Nanobody mutations against a Sphingobacteriaceae response regulatory domain

The nanobody covered a surface of helices, strand and loops on its target, a response regulatory domain-containing protein from Sphingobacteriaceae. Exposed aliphatic side chains lay there alongside acidic ones. Every structure and binding outcome here is a prediction from a modelled interface, not a measurement.

Target sequence: MQKISILAVGTNEKIMATILRLINQNPQWQGDIALSSETARALLLSANYNLILLGSGSDESKIRLILKDLGQNIPVVLHYGGGSGLLLCEINEALKPSSI

Starting nanobody: QVQLVESGGGLVQAGGSLRLSCAVSGRTFVIDATGWFRQAPGKEREFVATISVSDGSTLYADSVKGRFTISRDTAKNMVFLQMNSLKIEDTALYYCAVKLLGSSSSPSDPDGYLYWGQGTQVTVSS

Numbering runs sequentially along each chain, without an antibody scheme. At the start, CDR1 lay over the target helix running through Thr39 and Ser46, while CDR3 reached from target Ile33 and Leu35 to the helix bearing Glu13, Ala17 and Leu20. Each round mutated the best design so far, called the reference.

1. L101N changed a CDR3 leucine that only grazed target Leu35 and Thr39. Set against the reference, the variant was predicted to bind about the same, and it was not kept. The asparagine grazed the same residues, suggesting that the leucine's hydrophobic surface had contributed little.

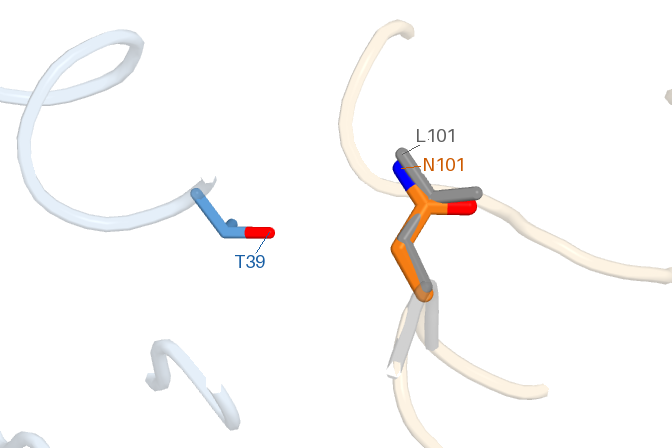
L101N beside target Thr39, with the old side chain in gray, the new one in orange and the target residue in blue. In every panel, a dashed line is a polar contact in that particular model; the text goes by what most predictions agree on, which may be fewer bonds.

2. R27K and L114N came together. In CDR1, Arg27 had lain against target Asp32 and Leu43, forming a salt bridge with the aspartate; in CDR3, Leu114 had rested on target Ala17 and Ile33. With both mutations, the modelled complex appeared less stable than the reference. No reliable pose emerged, so a shorter cation, a lost hydrophobic contact or both could have been responsible.

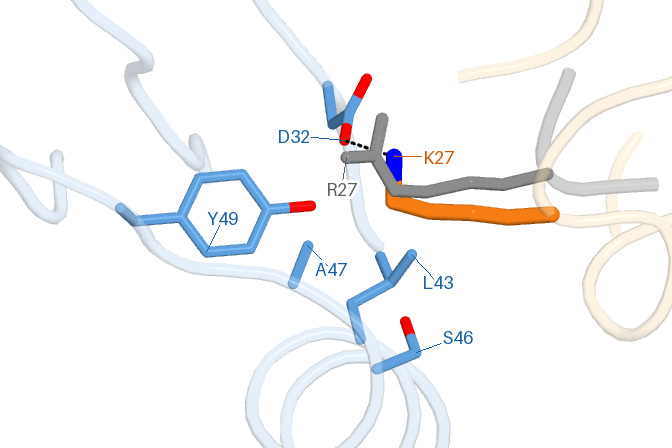
R27K near target Asp32, Leu43 and Ser46.

3. S103R and D111S altered CDR3, where Ser103 had hydrogen-bonded to target Glu13 and Asp111 had brushed it. Predicted binding dropped. An arginine near a glutamate might look attractive, but the complex could not be modelled with confidence, and neither mutation could be blamed individually.

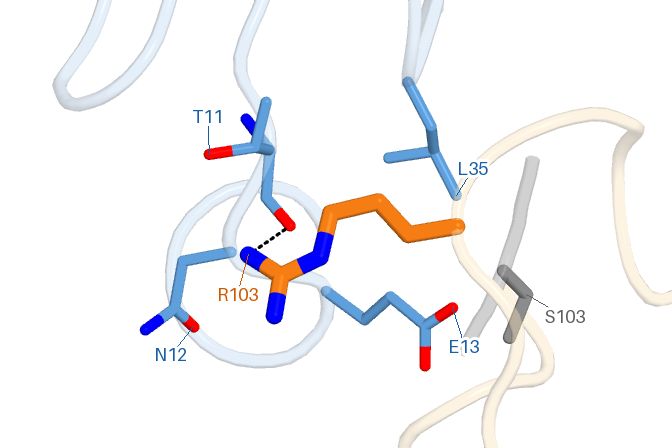
S103R near target Asn12, Glu13 and Leu35.

4. L114N, now alone, replaced the leucine lying on target Ala17 and Ile33. The variant was predicted to bind far more weakly than the reference. Its pose was uncertain, but an amide probably suited this nonpolar patch poorly, since it would shed water without finding good hydrogen-bond partners.

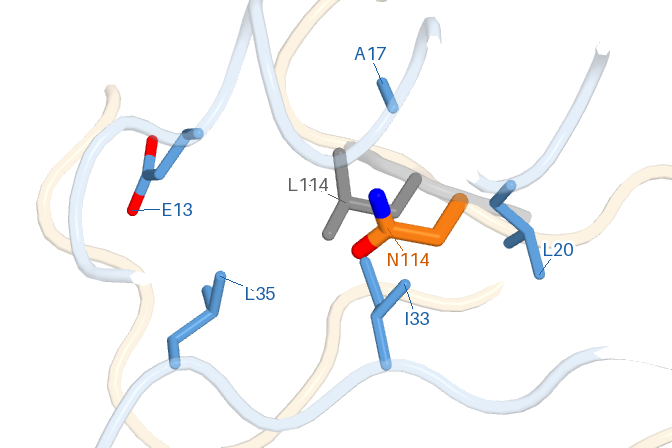
L114N among target Ala17, Leu20 and Ile33.

5. R27Y and G102S replaced the arginine that contacted target Asp32 and Leu43 and a CDR3 glycine that scarcely reached target Leu35. The modelled complex appeared more stable, and this variant became the reference. Tyr27 gave up the salt bridge but covered target Ser46 and Ala47 as well as Asp32 and Leu43. Ser102 settled against target Leu35 and hydrogen-bonded to Ser36. Elsewhere, binder Gln1 gained packing and a hydrogen bond with target Gln30, and binder Leu114 reached target Met16. Either the broad ring or the serine's hydroxyl could have helped; this round did not separate them.

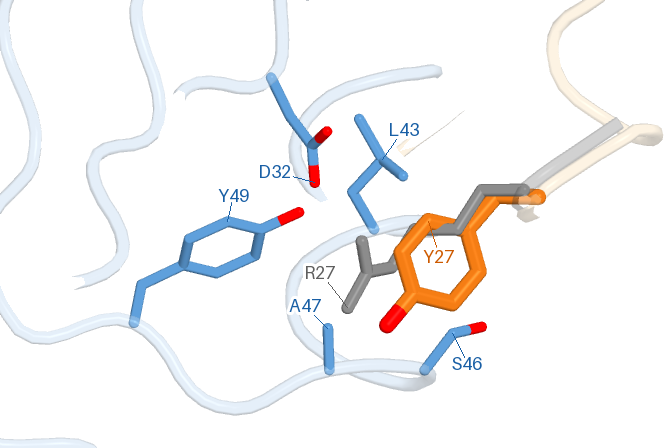
R27Y with target Asp32, Leu43, Ser46 and Ala47.

6. S103G removed the serine side chain that hydrogen-bonded to target Glu13. Binding rose in the model, and the mutation was carried forward. Gly103 hardly touched target Glu13 and Leu35, but binder Lys99 now formed a salt bridge with that glutamate, while binder Gln1 let go of target Gln30. The glycine may have supplied the room or backbone freedom for the charges to meet.

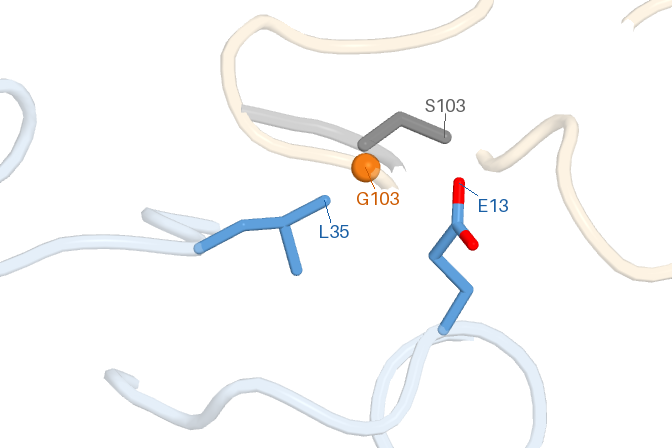
S103G beside target Glu13 and Leu35.

7. D111L replaced a CDR3 aspartate that by now lay against target Lys14 and formed a salt bridge with it. Compared with the reference, the variant was expected to bind far more weakly. There was no dependable pose, but leucine offers similar bulk without the charge, so losing the ion pair was a likely cause.

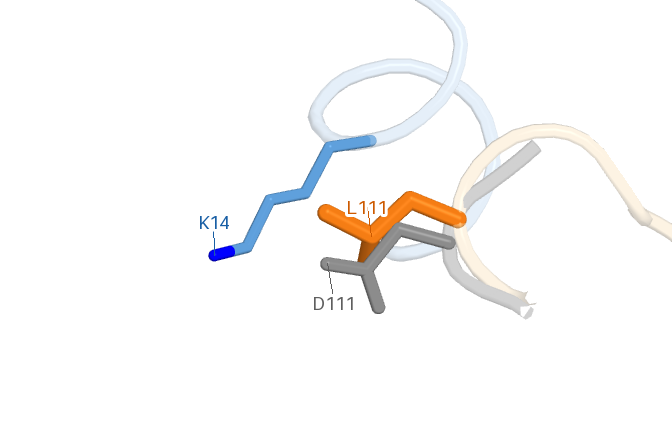
D111L beside target Lys14, with the variant laid onto the earlier design's pose.

8. L114V shortened the leucine contacting target Glu13, Met16, Ala17 and Ile33. Carrying the valine, the computed complex appeared more stable, and it became the reference. Val114 kept all those partners except Met16. Hydrogen bonds were gained from binder Gln1 to target Asn24 and between the backbones of binder Asp111 and target Lys14, and the one from binder Ser102 to target Ser36 showed up again. Unlike asparagine, valine kept the site nonpolar, and its compactness may have let the loop seat better.

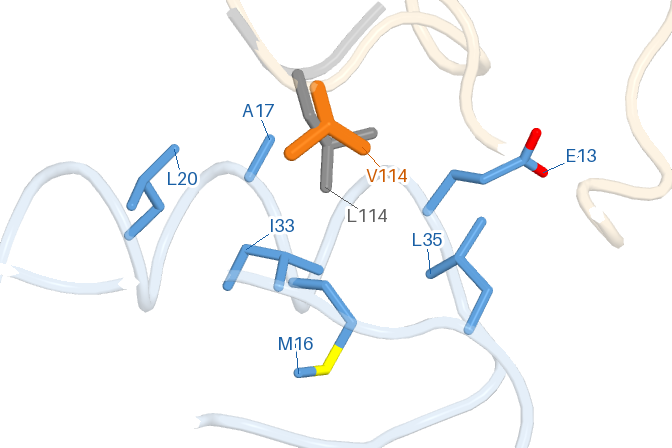
L114V among target Glu13, Met16, Ala17 and Ile33.

9. Y113K changed a CDR3 tyrosine that made only glancing contact with target Ala17. Predicted binding fell sharply, and no trustworthy pose remained. So slight a contact did not explain the loss; perhaps the ring supported the loop's own conformation, or the added charge was unwelcome.

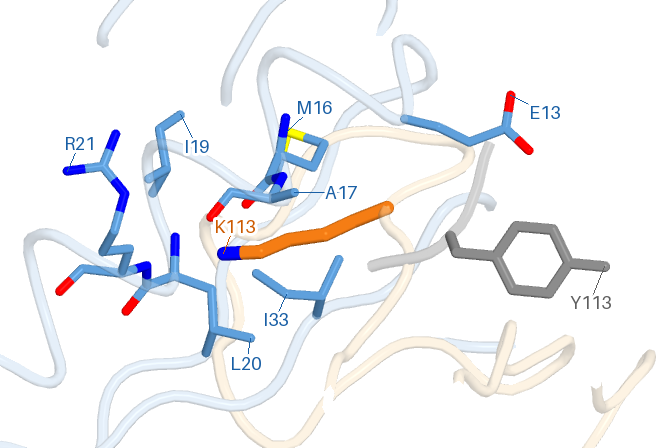
Y113K overlaid on the earlier design's pose, near target Ala17, Leu20 and Arg21.

10. F29Y was combined with D111L. Phe29 in CDR1 had sat on target Ala42, Leu43 and Ser46, while Asp111 had held target Lys14 through both side chain and backbone. The variant was predicted to bind far more weakly than the reference and could not be placed confidently. D111L alone had done comparable harm, so this said little about the added hydroxyl at position 29.

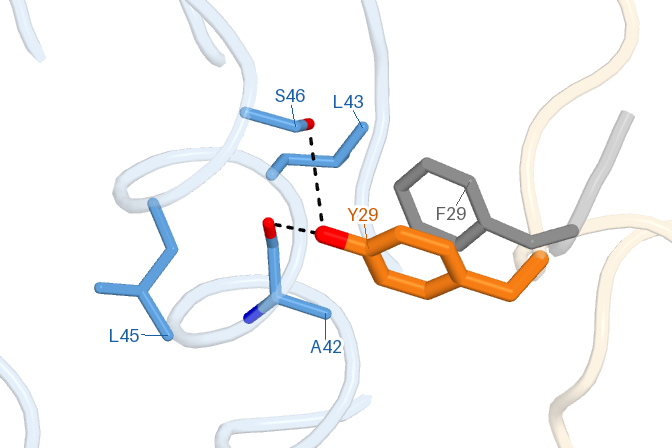
F29Y against target Ala42, Leu43 and Ser46.

11. G103L put a leucine in place of the glycine that skirted target Glu13 and Leu35. The modelled complex appeared far less stable than the reference, with no convincing pose. Since glycine had outperformed serine, and arginine had been part of a losing pair, this stretch of CDR3 probably had little room or needed glycine's flexibility.

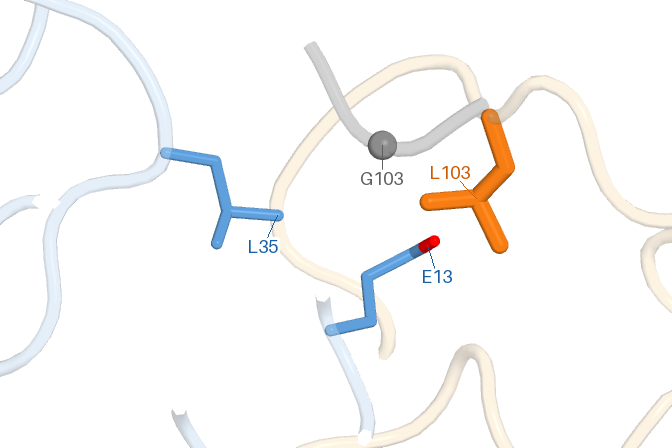
G103L near target Glu13 and Leu35, superposed on the earlier design's pose.

12. S102Q and Y115F both fell in CDR3. Ser102 had touched target Leu35 and hydrogen-bonded to Ser36; Tyr115 had leaned on target Leu20 and hydrogen-bonded to the backbone of Ile33. Computed binding dropped steeply, leaving the pose in doubt. Phenylalanine lacks the hydroxyl for that backbone bond, and glutamine may have been too long for the serine's niche, but the effects were not separated.

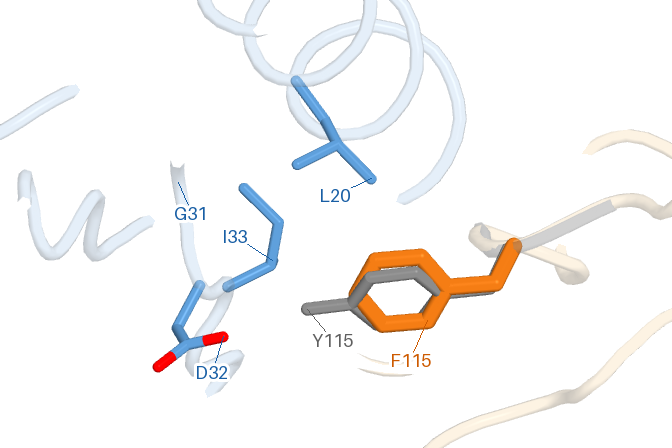
Y115F laid onto the earlier design's pose, beside target Leu20, Asp32 and Ile33.

13. L101I moved the branch point of the side chain at the fringe of target Leu35 and Thr39. Variant and reference were predicted to bind about equally, so the reference stayed. Ile101 packed against target Thr39, and binder Tyr27 gained a hydrogen bond to the backbone of target Ser46. However, Tyr27 came away from target Asp32, and binder Ser102 lost its bond to target Ser36. The gains and losses plausibly cancelled.

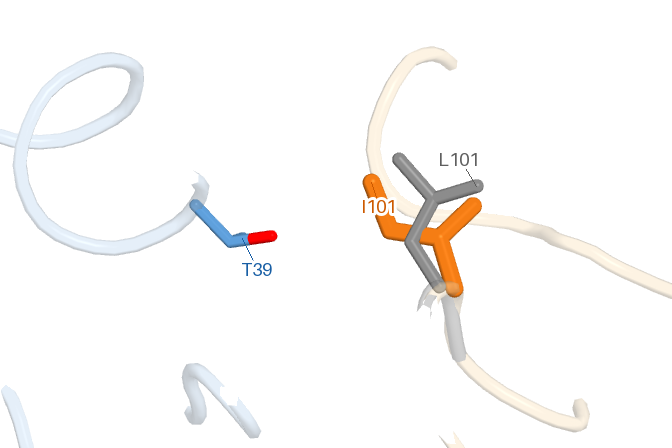
L101I next to target Thr39.

14. V30A and S104N changed a CDR1 valine resting on target Thr39 and Leu43 and a CDR3 serine whose backbone hydrogen-bonded to target Glu13. With this pair, the predicted complex appeared less stable than the reference. Asn104 kept the backbone bond, whereas Ala30 merely skimmed Thr39. Binder Gln1, Tyr27 and Phe29 also lost their respective interactions with target Asn24, Ala47 and Ser46. Looser CDR1 packing seemed the likelier cause, though S104N could not be cleared.

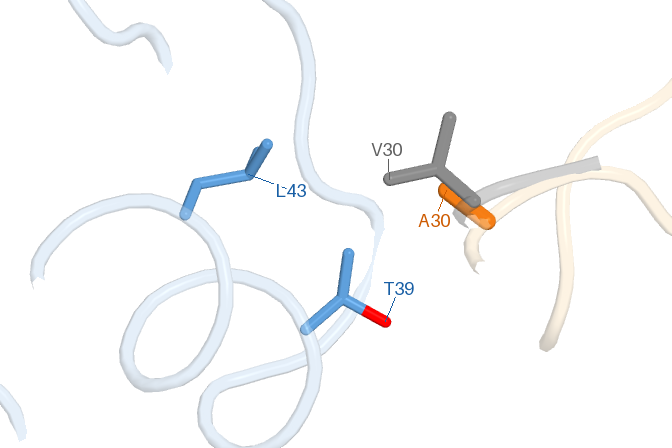
V30A facing target Thr39 and Leu43.

15. S105H replaced a CDR3 serine that hydrogen-bonded to target Glu13 through both backbone and hydroxyl. Binding fell heavily in the model. The pose shifted, His105 found no consistent partner, and the salt bridge from binder Lys99 to target Glu13 disappeared. Binder Asp111 also lost its salt bridge and backbone bond to target Lys14. The ring probably could not fit where the serine had, unsettling the whole polar network.

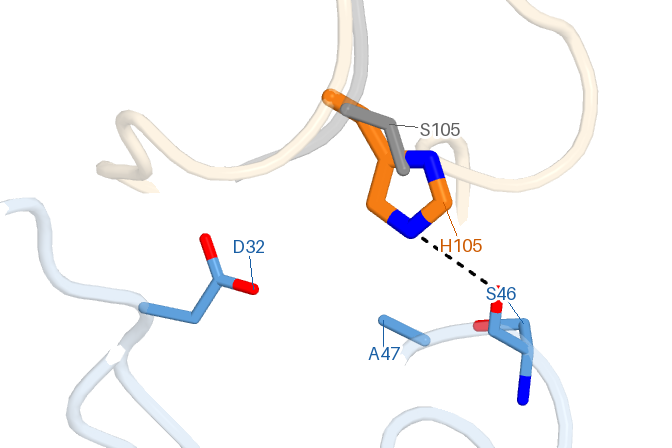
S105H with the old binder laid onto the new pose, showing target Asp32, Ser46 and Ala47.

16. F29L and G112N replaced the phenylalanine on target Ala42, Leu43 and Ser46 and a CDR3 glycine just within reach of target Glu13. Against the reference, the variant was predicted to bind far more weakly, and its placement was unreliable. Reduced helix coverage or strain from replacing the glycine could each have been the cause.

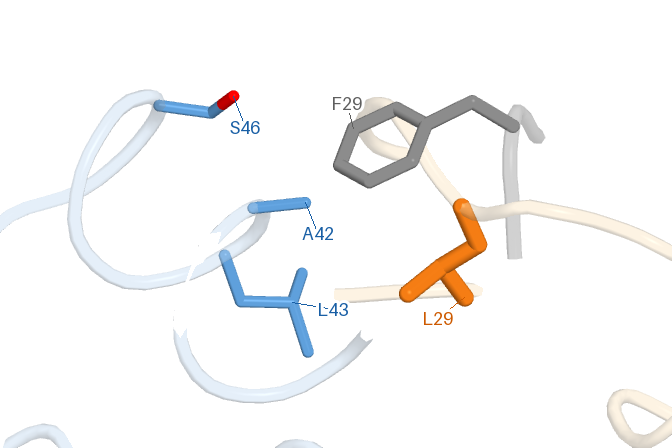
F29L superposed on the earlier design's pose, with target Ala42, Leu43 and Ser46.

17. Y27R restored arginine in place of the tyrosine spanning target Asp32, Leu43, Ser46 and Ala47. The modelled complex appeared less stable than the reference. Arg27 regained the Asp32 salt bridge and packed against Leu43 and Ala47, but not Ser46, while binder Val114 lost its packing on target Glu13. With position 27 changed alone, broad aromatic coverage seemed worth more in this background than an ion pair.

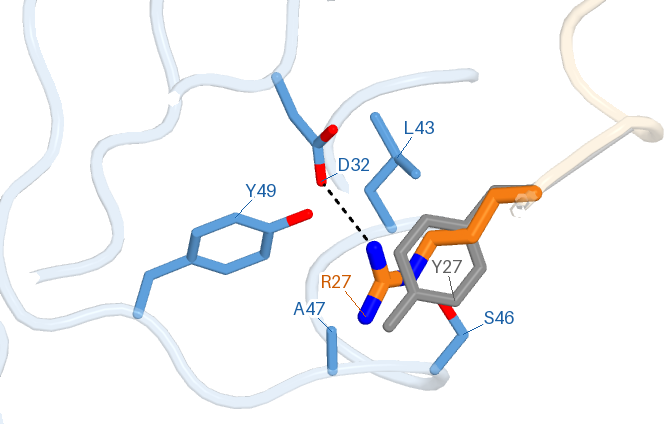
Y27R among target Asp32, Leu43, Ser46 and Ala47.

The best design was the reference from round 8, carrying R27Y, G102S, S103G and L114V. It was predicted to bind far better than the starting nanobody, and its interface was modelled with confidence.

Final nanobody: QVQLVESGGGLVQAGGSLRLSCAVSGYTFVIDATGWFRQAPGKEREFVATISVSDGSTLYADSVKGRFTISRDTAKNMVFLQMNSLKIEDTALYYCAVKLLSGSSSPSDPDGYVYWGQGTQVTVSS

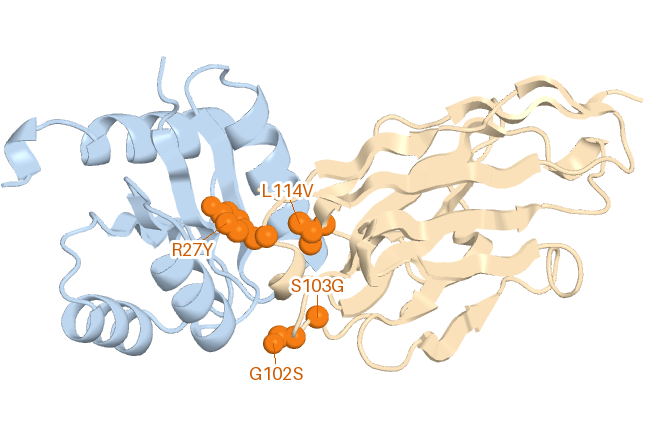
The whole final complex, with the target in pale blue, the binder in pale orange and the side chains that differ from the start as orange spheres.

On the target helix around Leu43, the predictions favored broad packing from CDR1. Tyrosine was preferred to arginine at binder position 27. Phe29 and Val30 completed that patch and looked worth keeping, although each was changed only alongside another mutation.

Across the middle of the site, they favored a compact hydrophobic residue at binder position 114, facing target Ala17 and Ile33: valine did better than leucine, and asparagine did far worse. Binder Leu100, never varied, covered target Ile33 and Leu35. Binder Ser102 and Tyr115 combined packing with hydrogen bonds to target Ser36 and the Ile33 backbone, respectively, though their separate contributions remained unknown. Binder position 101 tolerated both polar and nonpolar replacements.

At target Glu13 and Lys14, the predictions favored complementary charges from binder Lys99 and Asp111, supported by glycine at 103, a backbone hydrogen bond from 104 and a small hydroxyl side chain at 105. They argued against adding bulk at 103 or 105, trading Asp111 for a hydrophobic residue, or replacing Tyr113 with lysine, even though that ring hardly met the target.